# Antibody swaps against a DUF1659 domain-containing protein

The target, a DUF1659 domain-containing protein from Acetomicrobium: MAVYQPIASRLTLRLQTGADEWGKPKLKSKSIAGVDVGADASDVLTVAQAIASLLPYGLVEAQKVDTDRIA

The starting antibody Fv, numbered sequentially along each chain: VH: QVQLQESGPGLVKPSETLSLTCTVSGGSSKISLWSWIRQPPGKGLEWIGYINDKGKAKYNPSLKSRVTISVDTAKNQFSLNLNSVTAADTAVYYCARDNTKRSKGIPTPYGMGVWGQGTPVTVSS VL: DIVMTQSPLSLPVTPGEPASMSCRSSQSVANEEGFNFLDWYLQKPGQSPQLLIYLNRLRASGVSDRFSGSGSGTNFTLKISRVEAEDVGVYYCMQSFQPPYTFGPGTKVDIK

Here is the predicted structure of the unmutated complex.
Amino acid sequence: MAVYQPIASRLTLRLQTGADEWGKPKLKSKSIAGVDVGADASDVLTVAQAIASLLPYGLVEAQKVDTDRIA
Amino acid sequence: QVQLQESGPGLVKPSETLSLTCTVSGGSSKISLWSWIRQPPGKGLEWIGYINDKGKAKYNPSLKSRVTISVDTAKNQFSLNLNSVTAADTAVYYCARDNTKRSKGIPTPYGMGVWGQGTPVTVSS
Amino acid sequence: DIVMTQSPLSLPVTPGEPASMSCRSSQSVANEEGFNFLDWYLQKPGQSPQLLIYLNRLRASGVSDRFSGSGSGTNFTLKISRVEAEDVGVYYCMQSFQPPYTFGPGTKVDIK
Repeated sequence: MAVYQPIASRLTLRLQTGADEWGKPKLKSKSIAGVDVGADASDVLTVAQAIASLLPYGLVEAQKVDTDRIA
Repeated sequence: QVQLQESGPGLVKPSETLSLTCTVSGGSSKISLWSWIRQPPGKGLEWIGYINDKGKAKYNPSLKSRVTISVDTAKNQFSLNLNSVTAADTAVYYCARDNTKRSKGIPTPYGMGVWGQGTPVTVSS
Repeated sequence: DIVMTQSPLSLPVTPGEPASMSCRSSQSVANEEGFNFLDWYLQKPGQSPQLLIYLNRLRASGVSDRFSGSGSGTNFTLKISRVEAEDVGVYYCMQSFQPPYTFGPGTKVDIK
């Protein structure tokens, strides 16, 4: 029987950097590799918020993007 | 705290022009998008168009030939003119603030987060 | 124009229980960065619409965490984790991806 085996995780910050002349938000993503595949969601969010506080942008959301091997 | 209030006549005769004003109070936004939306009796919402602080507008193609939206930043007002009205234009008309720009590290609300209370307009002889 | 559809059109609910409703768009409302320009509005009886959810997932200021949005691309869901009497009204989805901005027909939520 095949199973998913976690091999890597990334933290992706979804950021609002401004708006265009029509008010459409200018959006940017920054990814950080090397996140523990089993990391607790509260700890990951705390790290995301800390990083975002150092940027002149607003944090729209944080995502943990997981890569699994199927074997 | 931004507040919006629609004003204008509640009754308009067929073939005439519907003119409404939205007055903005309670704050200043350097870059904002201002929208008009309408709701016919018992029906859903229809986006009419929007205008930015520089006076550039976009309109719903279904109304584009008859509609004009304008802005007067000195008076904190924006306006809707709809020409050649018929009974189909009977609706409650809302103004709304759509999107603001901020660059201070705090996400701004996206979407129409501030609405006027609406003004009913009837097109009738 | 992007056509928005909603189901069900009428949703009877019981206070204290969960509820959910669907919204579909005729084409993707996601940008190249994967943000979904799908907003939810509630119009309570006799009131102006109020913004609940923007960018499919973000709650507007003052909106209870009982409301959550999910889905992507063309298929979206609004959930109320625990219905309260004040949640009665018509829920509209709207795409803000490209003009003309278009609303769905609404889901009317009423107490059973």

Every structure here is a computed model, and every binding outcome is a prediction from such models rather than a measurement.

## Step 1

What do heavy-chain I106->L and T108->M, both in CDR-H3, do to the starting design?

Prediction: The variant ranks better and becomes the parent sequence. I106 only grazes target G58, whereas leucine packs against target Q16 and G18. T108 makes a backbone hydrogen bond to target Q16; methionine instead lies against target G58 and V60. Added nonpolar contact with these strands plausibly helps, though neither swap can be credited separately.

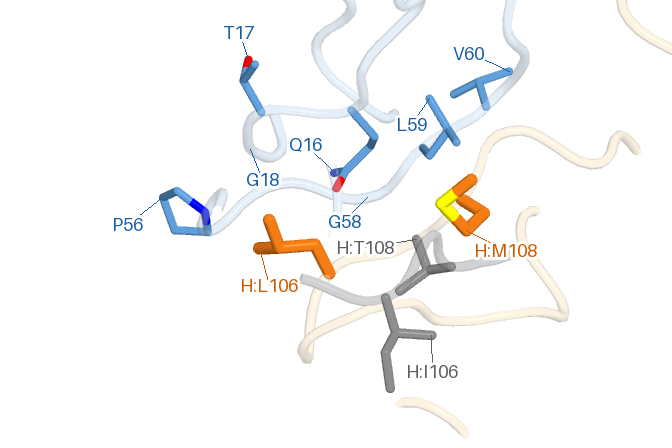
Heavy-chain I106->L and T108->M near target Q16, G18, G58 and V60, with old side chains gray, new ones orange and target residues blue. Here and below, any dashes link polar atoms that lie close in one sampled model; the description keeps to bonds found in a majority of the models.

## Step 2

How does heavy-chain N52->D in CDR-H2 fare?

Prediction: It scores far below the parent sequence. N52 hydrogen-bonds to the backbone of target E21, and with aspartate the complex cannot be modelled reliably. Aspartate is similar in size but cannot donate a hydrogen bond and brings negative charge toward a glutamate, either of which may matter.

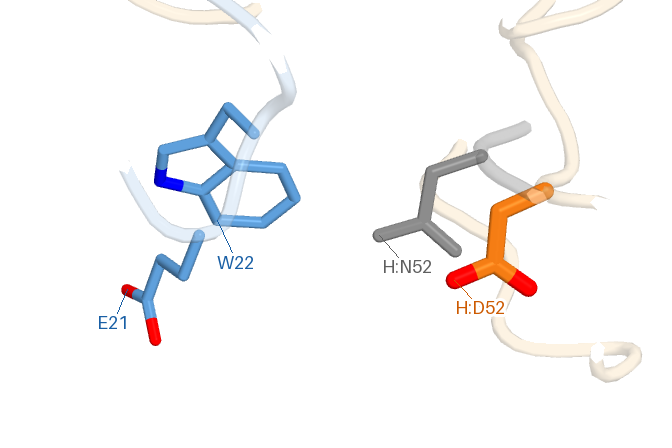
Heavy-chain N52->D beside target E21 and W22.

## Step 3

What follows from light-chain F35->L in CDR-L1?

Prediction: Predicted affinity falls sharply. F35 rests on target R14, L27 and K28, while the leucine variant has no dependable placement. A broad ring probably covers the leucine and the long stems of these basic residues better than a smaller side chain can.

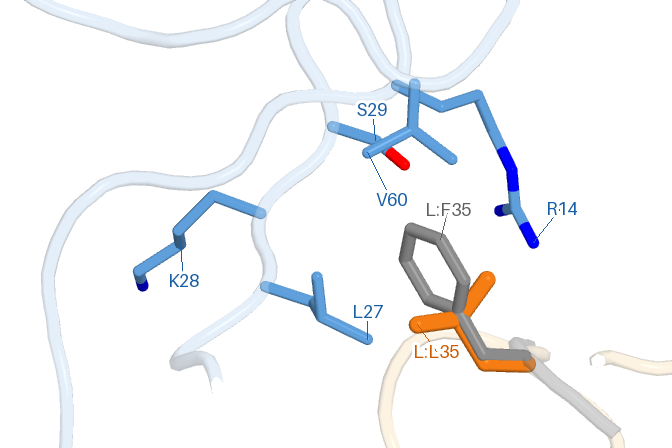
Light-chain F35->L near target R14, L27 and K28, with the variant laid onto the earlier design's pose.

## Step 4

Where does heavy-chain Y110->L in CDR-H3 rank?

Prediction: It ranks worse. Y110 has no persistent contact with the target in the parent sequence, yet the binding arrangement becomes uncertain with leucine. The contacts do not explain this; tyrosine may support the loop in its present form.

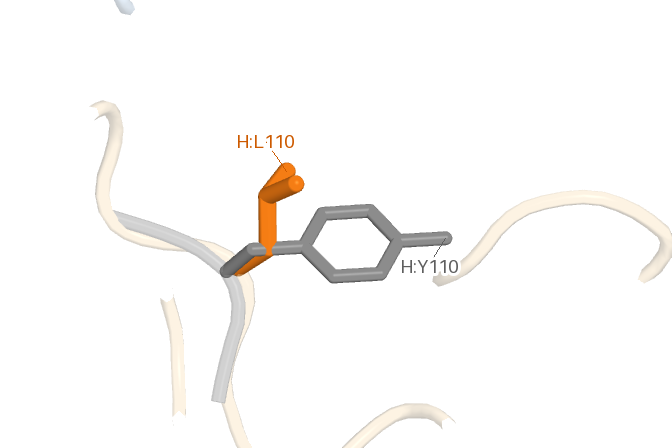
Heavy-chain Y110->L, with no target residue close enough to draw.

## Step 5

What happens with heavy-chain K56->R in CDR-H2 and light-chain F37->I in CDR-L1?

Prediction: The pair comes out behind. In the parent sequence, K56 lies against target W22 and F37 against target L27; the variant cannot be positioned with confidence. Arginine keeps the charge with a bulkier tip, and isoleucine stays hydrophobic but loses the ring. Either change of shape could be responsible.

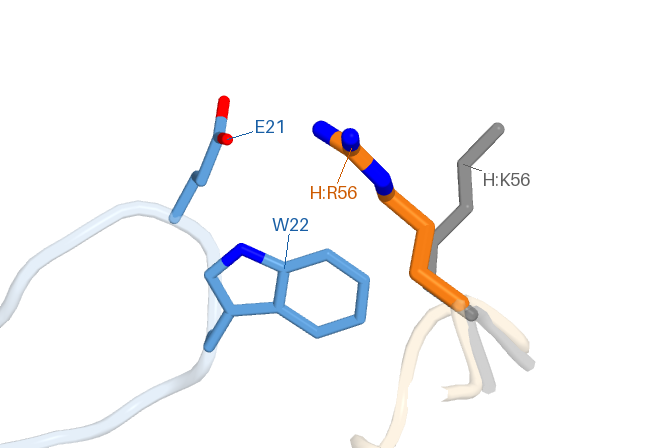
Heavy-chain K56->R beside target E21 and W22.

## Step 6

What is the effect of combining heavy-chain N99->L and S103->P in CDR-H3 with light-chain E33->Y in CDR-L1 and L58->R in CDR-L2?

Prediction: The design scores far below the parent sequence. Beforehand, N99 has no lasting target contact and S103 just brushes target G58. E33 makes a backbone hydrogen bond to target R14 and packs on target K28, while L58 touches target E61. No trustworthy complex emerges afterward. Proline could constrain the loop and tyrosine removes an acid from a basic patch, but the causes cannot be separated.

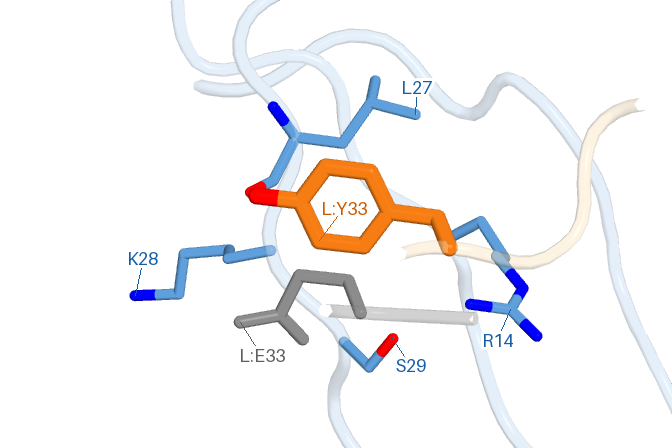
Light-chain E33->Y near target R14, K28 and S29.

## Step 7

How do heavy-chain L106->N in CDR-H3 and light-chain G34->T in CDR-L1 compare with the parent sequence?

Prediction: The modelled interface deteriorates. Asparagine gives up leucine's packing on target Q16 and G18 and only skims target Y57, G58 and L59. Threonine keeps glycine's backbone hydrogen bond to target R14 and adds side-chain bonding to it. Heavy-chain G105 gains a backbone bond with target Y57, and heavy-chain M108 reaches target G18. The new contacts may not repay the lost leucine packing, although replacing a flexible glycine could also cost something.

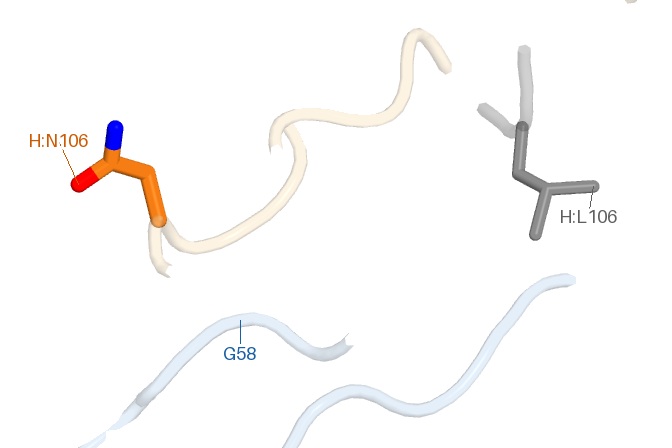
Heavy-chain L106->N near target G58, with the old binder laid onto the new pose.

## Step 8

What does light-chain R57->S in CDR-L2 do?

Prediction: Predicted affinity rises, and this variant becomes the parent sequence. Arginine forms a salt bridge with target E61, which serine scarcely reaches. Meanwhile, heavy-chain K104 gains packing on target Y57. An exposed salt bridge can be worth little once water is displaced and a long side chain immobilized, and the smaller residue may let the antibody settle differently.

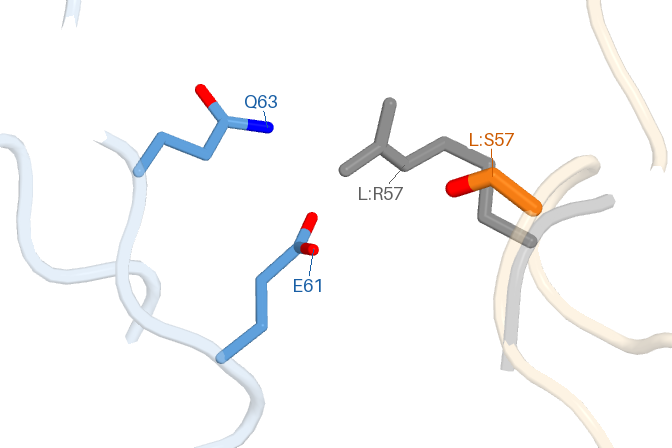
Light-chain R57->S near target E61 and Q63.

## Step 9

What comes of heavy-chain L33->F in CDR-H1 together with light-chain E33->F in CDR-L1?

Prediction: The result ranks far worse. The heavy-chain ring extends leucine's contact with target K24 to target W22 and G23. The light-chain ring packs on target K28 and S29, but glutamate's hydrogen bonds with target R14 and S29 disappear. Heavy-chain P107 also leaves target A19. Lost polar pairing or crowding at the target loop could each outweigh the extra packing.

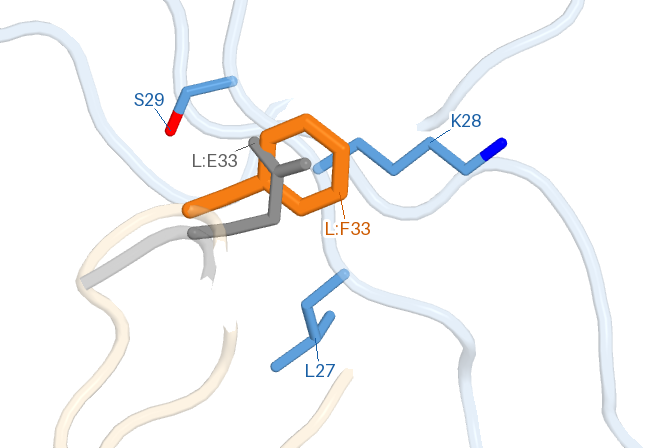
Light-chain E33->F beside target L27, K28 and S29.

## Step 10

How does heavy-chain Y110->L fare now that the parent sequence carries light-chain S57?

Prediction: It comes out far behind. Neither tyrosine nor leucine holds a steady target contact, but neighboring heavy-chain P109 loses its packing on target Q16. This suggests an indirect effect on the shape of the proline-containing loop.

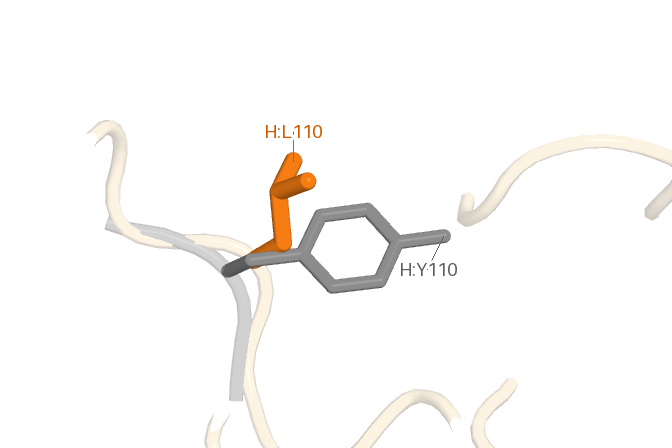
Heavy-chain Y110->L, shown without target residues because none lies close enough.

## Step 11

What if heavy-chain Y110->L comes with heavy-chain P109->L and, in CDR-L3, light-chain S96->D and P99->L?

Prediction: The modelled interface improves, and all four swaps enter the parent sequence. P109 packs on target Q16, P25, L27 and V60. L109 instead packs on target G23 and hydrogen-bonds through its backbone to target G23 and K24. L110 now meets target P25. Neither light-chain position contacts the target consistently, before or after.

Elsewhere, heavy-chain P107 gains target G23, heavy-chain M108 gains target P25, and light-chain E33 forms a salt bridge with target K28. Heavy-chain L33 loses target K24, and heavy-chain K104 loses target A52 and P56.

Replacing proline frees a backbone NH and may let CDR-H3 adopt a shape that suits L110. That would reconcile this result with steps 4 and 10, but the light-chain swaps may also contribute.

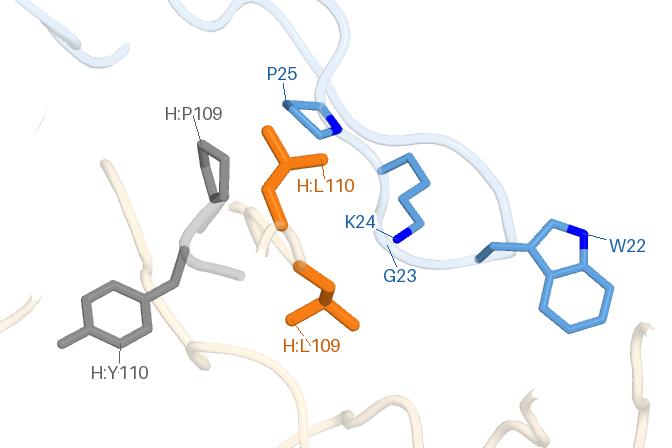
Heavy-chain P109->L and Y110->L near target G23, K24 and P25, with the old binder laid onto the new pose.

## Step 12

What is the outcome of heavy-chain P107->A in CDR-H3?

Prediction: Predicted affinity falls. Alanine keeps the backbone hydrogen bond to target Q16 but loses proline's packing on target A19 and G23. Heavy-chain L33, L106 and L109 also lose contacts with target W22, G18 and K24, respectively. Gains elsewhere, including a salt bridge from heavy-chain D98 to target K24, do not compensate. Proline's ring probably both fills space and steadies the loop.

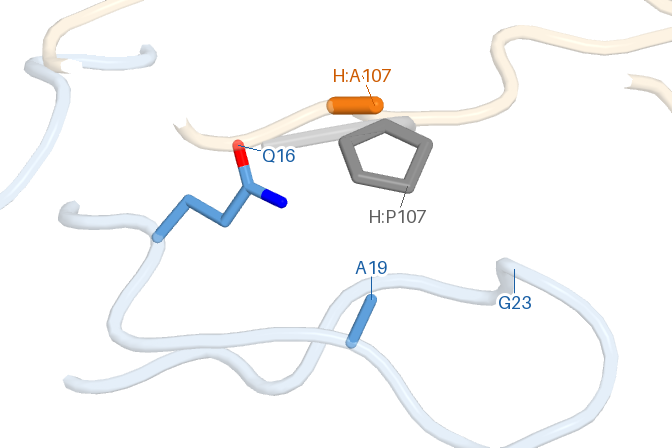
Heavy-chain P107->A near target Q16, A19 and G23.

## Step 13

How does light-chain F35->L do when paired with light-chain L58->Y in CDR-L2?

Prediction: The pair scores far below the parent sequence. F35 covers target R14, L27 and K28, and L58 covers target V60 and E61; after the swaps, the model is unsure how the proteins meet. Step 3 suggests that losing F35 could be enough, leaving tyrosine's effect unresolved.

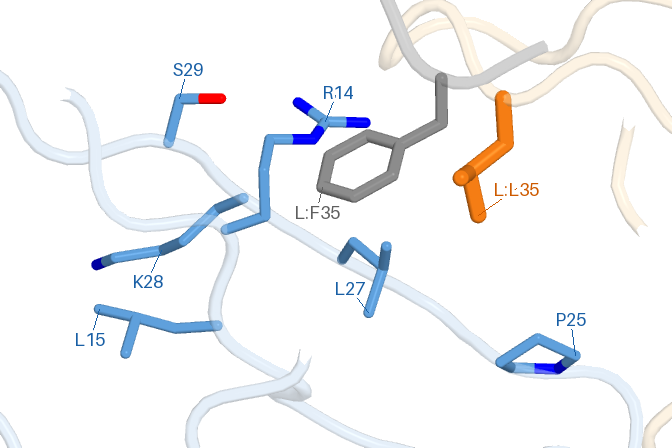
Light-chain F35->L near target R14, L27 and K28.

## Step 14

What does heavy-chain N52->W in CDR-H2 bring?

Prediction: The modelled interface deteriorates badly. Asparagine now packs on target W22, and tryptophan touches both target W22 and G23. However, heavy-chain P107 loses target A19 and G23, and the salt bridge from light-chain E33 to target K28 breaks. The large ring may displace the target loop. Together with step 2, this suggests a position suited to a small, neutral side chain.

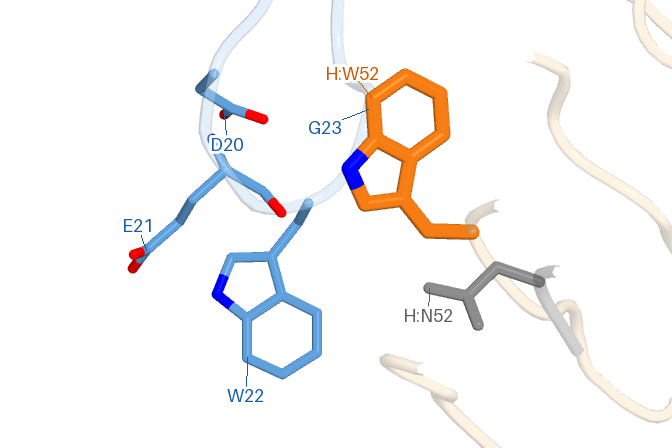
Heavy-chain N52->W beside target E21, W22 and G23.

## Step 15

Where does heavy-chain M108->V in CDR-H3 leave the design?

Prediction: It ranks worse. Valine packs on target Q16 and P25 just as methionine does, but heavy-chain L106 and P107 lose their contacts with target Q16, and P107 also leaves target A19. Heavy-chain D98 gains a salt bridge with target K24, and heavy-chain K104 bonds to the backbone at target A52 and S53. Branching next to the backbone, also a feature of the original threonine, may make the neighbors fit less well.

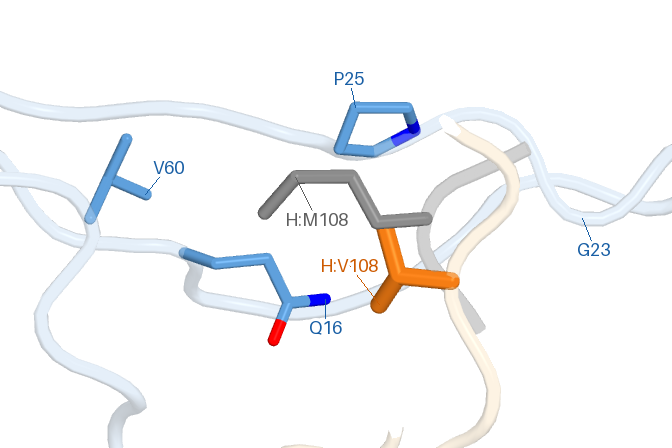
Heavy-chain M108->V near target Q16, P25 and V60.

## Step 16

What results from heavy-chain L33->M in CDR-H1 with light-chain F35->T in CDR-L1?

Prediction: Predicted affinity drops steeply. Methionine preserves leucine's packing on target W22, while threonine keeps only target L27 and loses target R14 and K28. Despite some new contacts elsewhere, heavy-chain P107, L109 and L110 lose interactions with target G23, K24 and P25, respectively. Given step 3, the missing ring is the likelier cause, though methionine is not tested alone.

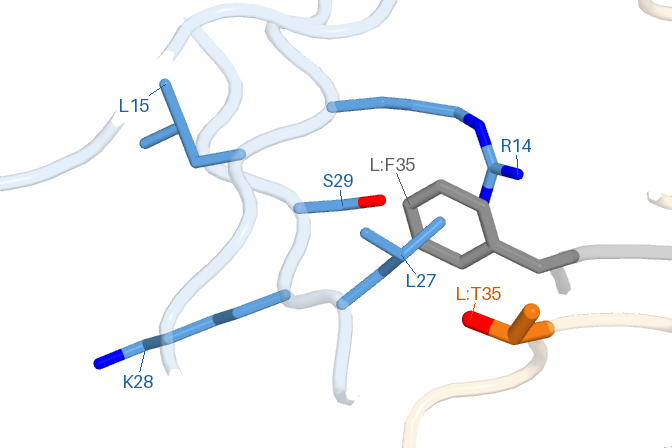
Light-chain F35->T near target R14, L27 and K28.

## Step 17

How do heavy-chain L106->F and P107->D in CDR-H3 fare with light-chain F37->I in CDR-L1 and Y101->F in CDR-L3?

Prediction: The combination comes out far behind. F106 keeps target G18 but loses target Q16. D107 only grazes target Q16, A19 and G23, where proline sits closely. I37 hardly reaches target L27, and F101 lacks the hydroxyl that bonds tyrosine to target K24. Heavy-chain L109 and L110 lose contacts too, while new polar contacts form at target E21, K24 and A52. Each swap weakens a local interaction, so none can be singled out.

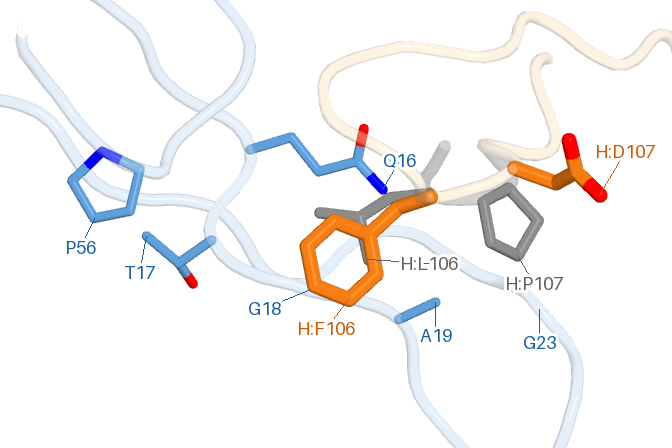
Heavy-chain L106->F and P107->D near target Q16, G18, A19 and G23.

## What the predictions favor

The best design is the parent sequence from step 11: VH: QVQLQESGPGLVKPSETLSLTCTVSGGSSKISLWSWIRQPPGKGLEWIGYINDKGKAKYNPSLKSRVTISVDTAKNQFSLNLNSVTAADTAVYYCARDNTKRSKGLPMLLGMGVWGQGTPVTVSS VL: DIVMTQSPLSLPVTPGEPASMSCRSSQSVANEEGFNFLDWYLQKPGQSPQLLIYLNSLRASGVSDRFSGSGSGTNFTLKISRVEAEDVGVYYCMQDFQLPYTFGPGTKVDIK

It carries heavy-chain I106->L, T108->M, P109->L and Y110->L, and light-chain R57->S, S96->D and P99->L. It ranks far better than the start, with moderate confidence in its modelled interface.

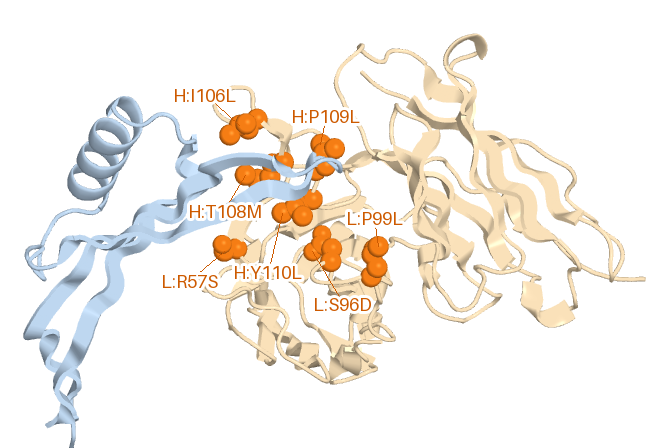
The final complex, with the target pale blue, the binder pale orange and side chains that differ from the start as orange spheres.

Along target Q16 to P25, the predictions favor a nonpolar CDR-H3 that also makes backbone hydrogen bonds: leucine at heavy-chain 106, proline at 107, methionine at 108, and leucines at 109 and 110. Leucine at 110 is favored only alongside the other swaps of step 11.

Target W22 is surrounded by heavy-chain L33, Y50, N52, K56 and K58, with small, neutral asparagine preferred at 52. Target R14, L27 and K28 favor the aromatic ring of light-chain F35, accompanied in the model by light-chain F37, the backbone of G34 and the acid of E33. Light-chain Y101 offers a hydroxyl to target K24. Near target V60 and E61, light-chain L58 supplies packing, and serine is preferred over arginine at light-chain 57, where it hydrogen-bonds to target E61 in the final model.

The predictions argue against shrinking light-chain F35, placing an acid or a large ring at heavy-chain 52, and trimming heavy-chain P107 or M108. They also disfavor gaining a local contact at the expense of the wider CDR-H3 fit.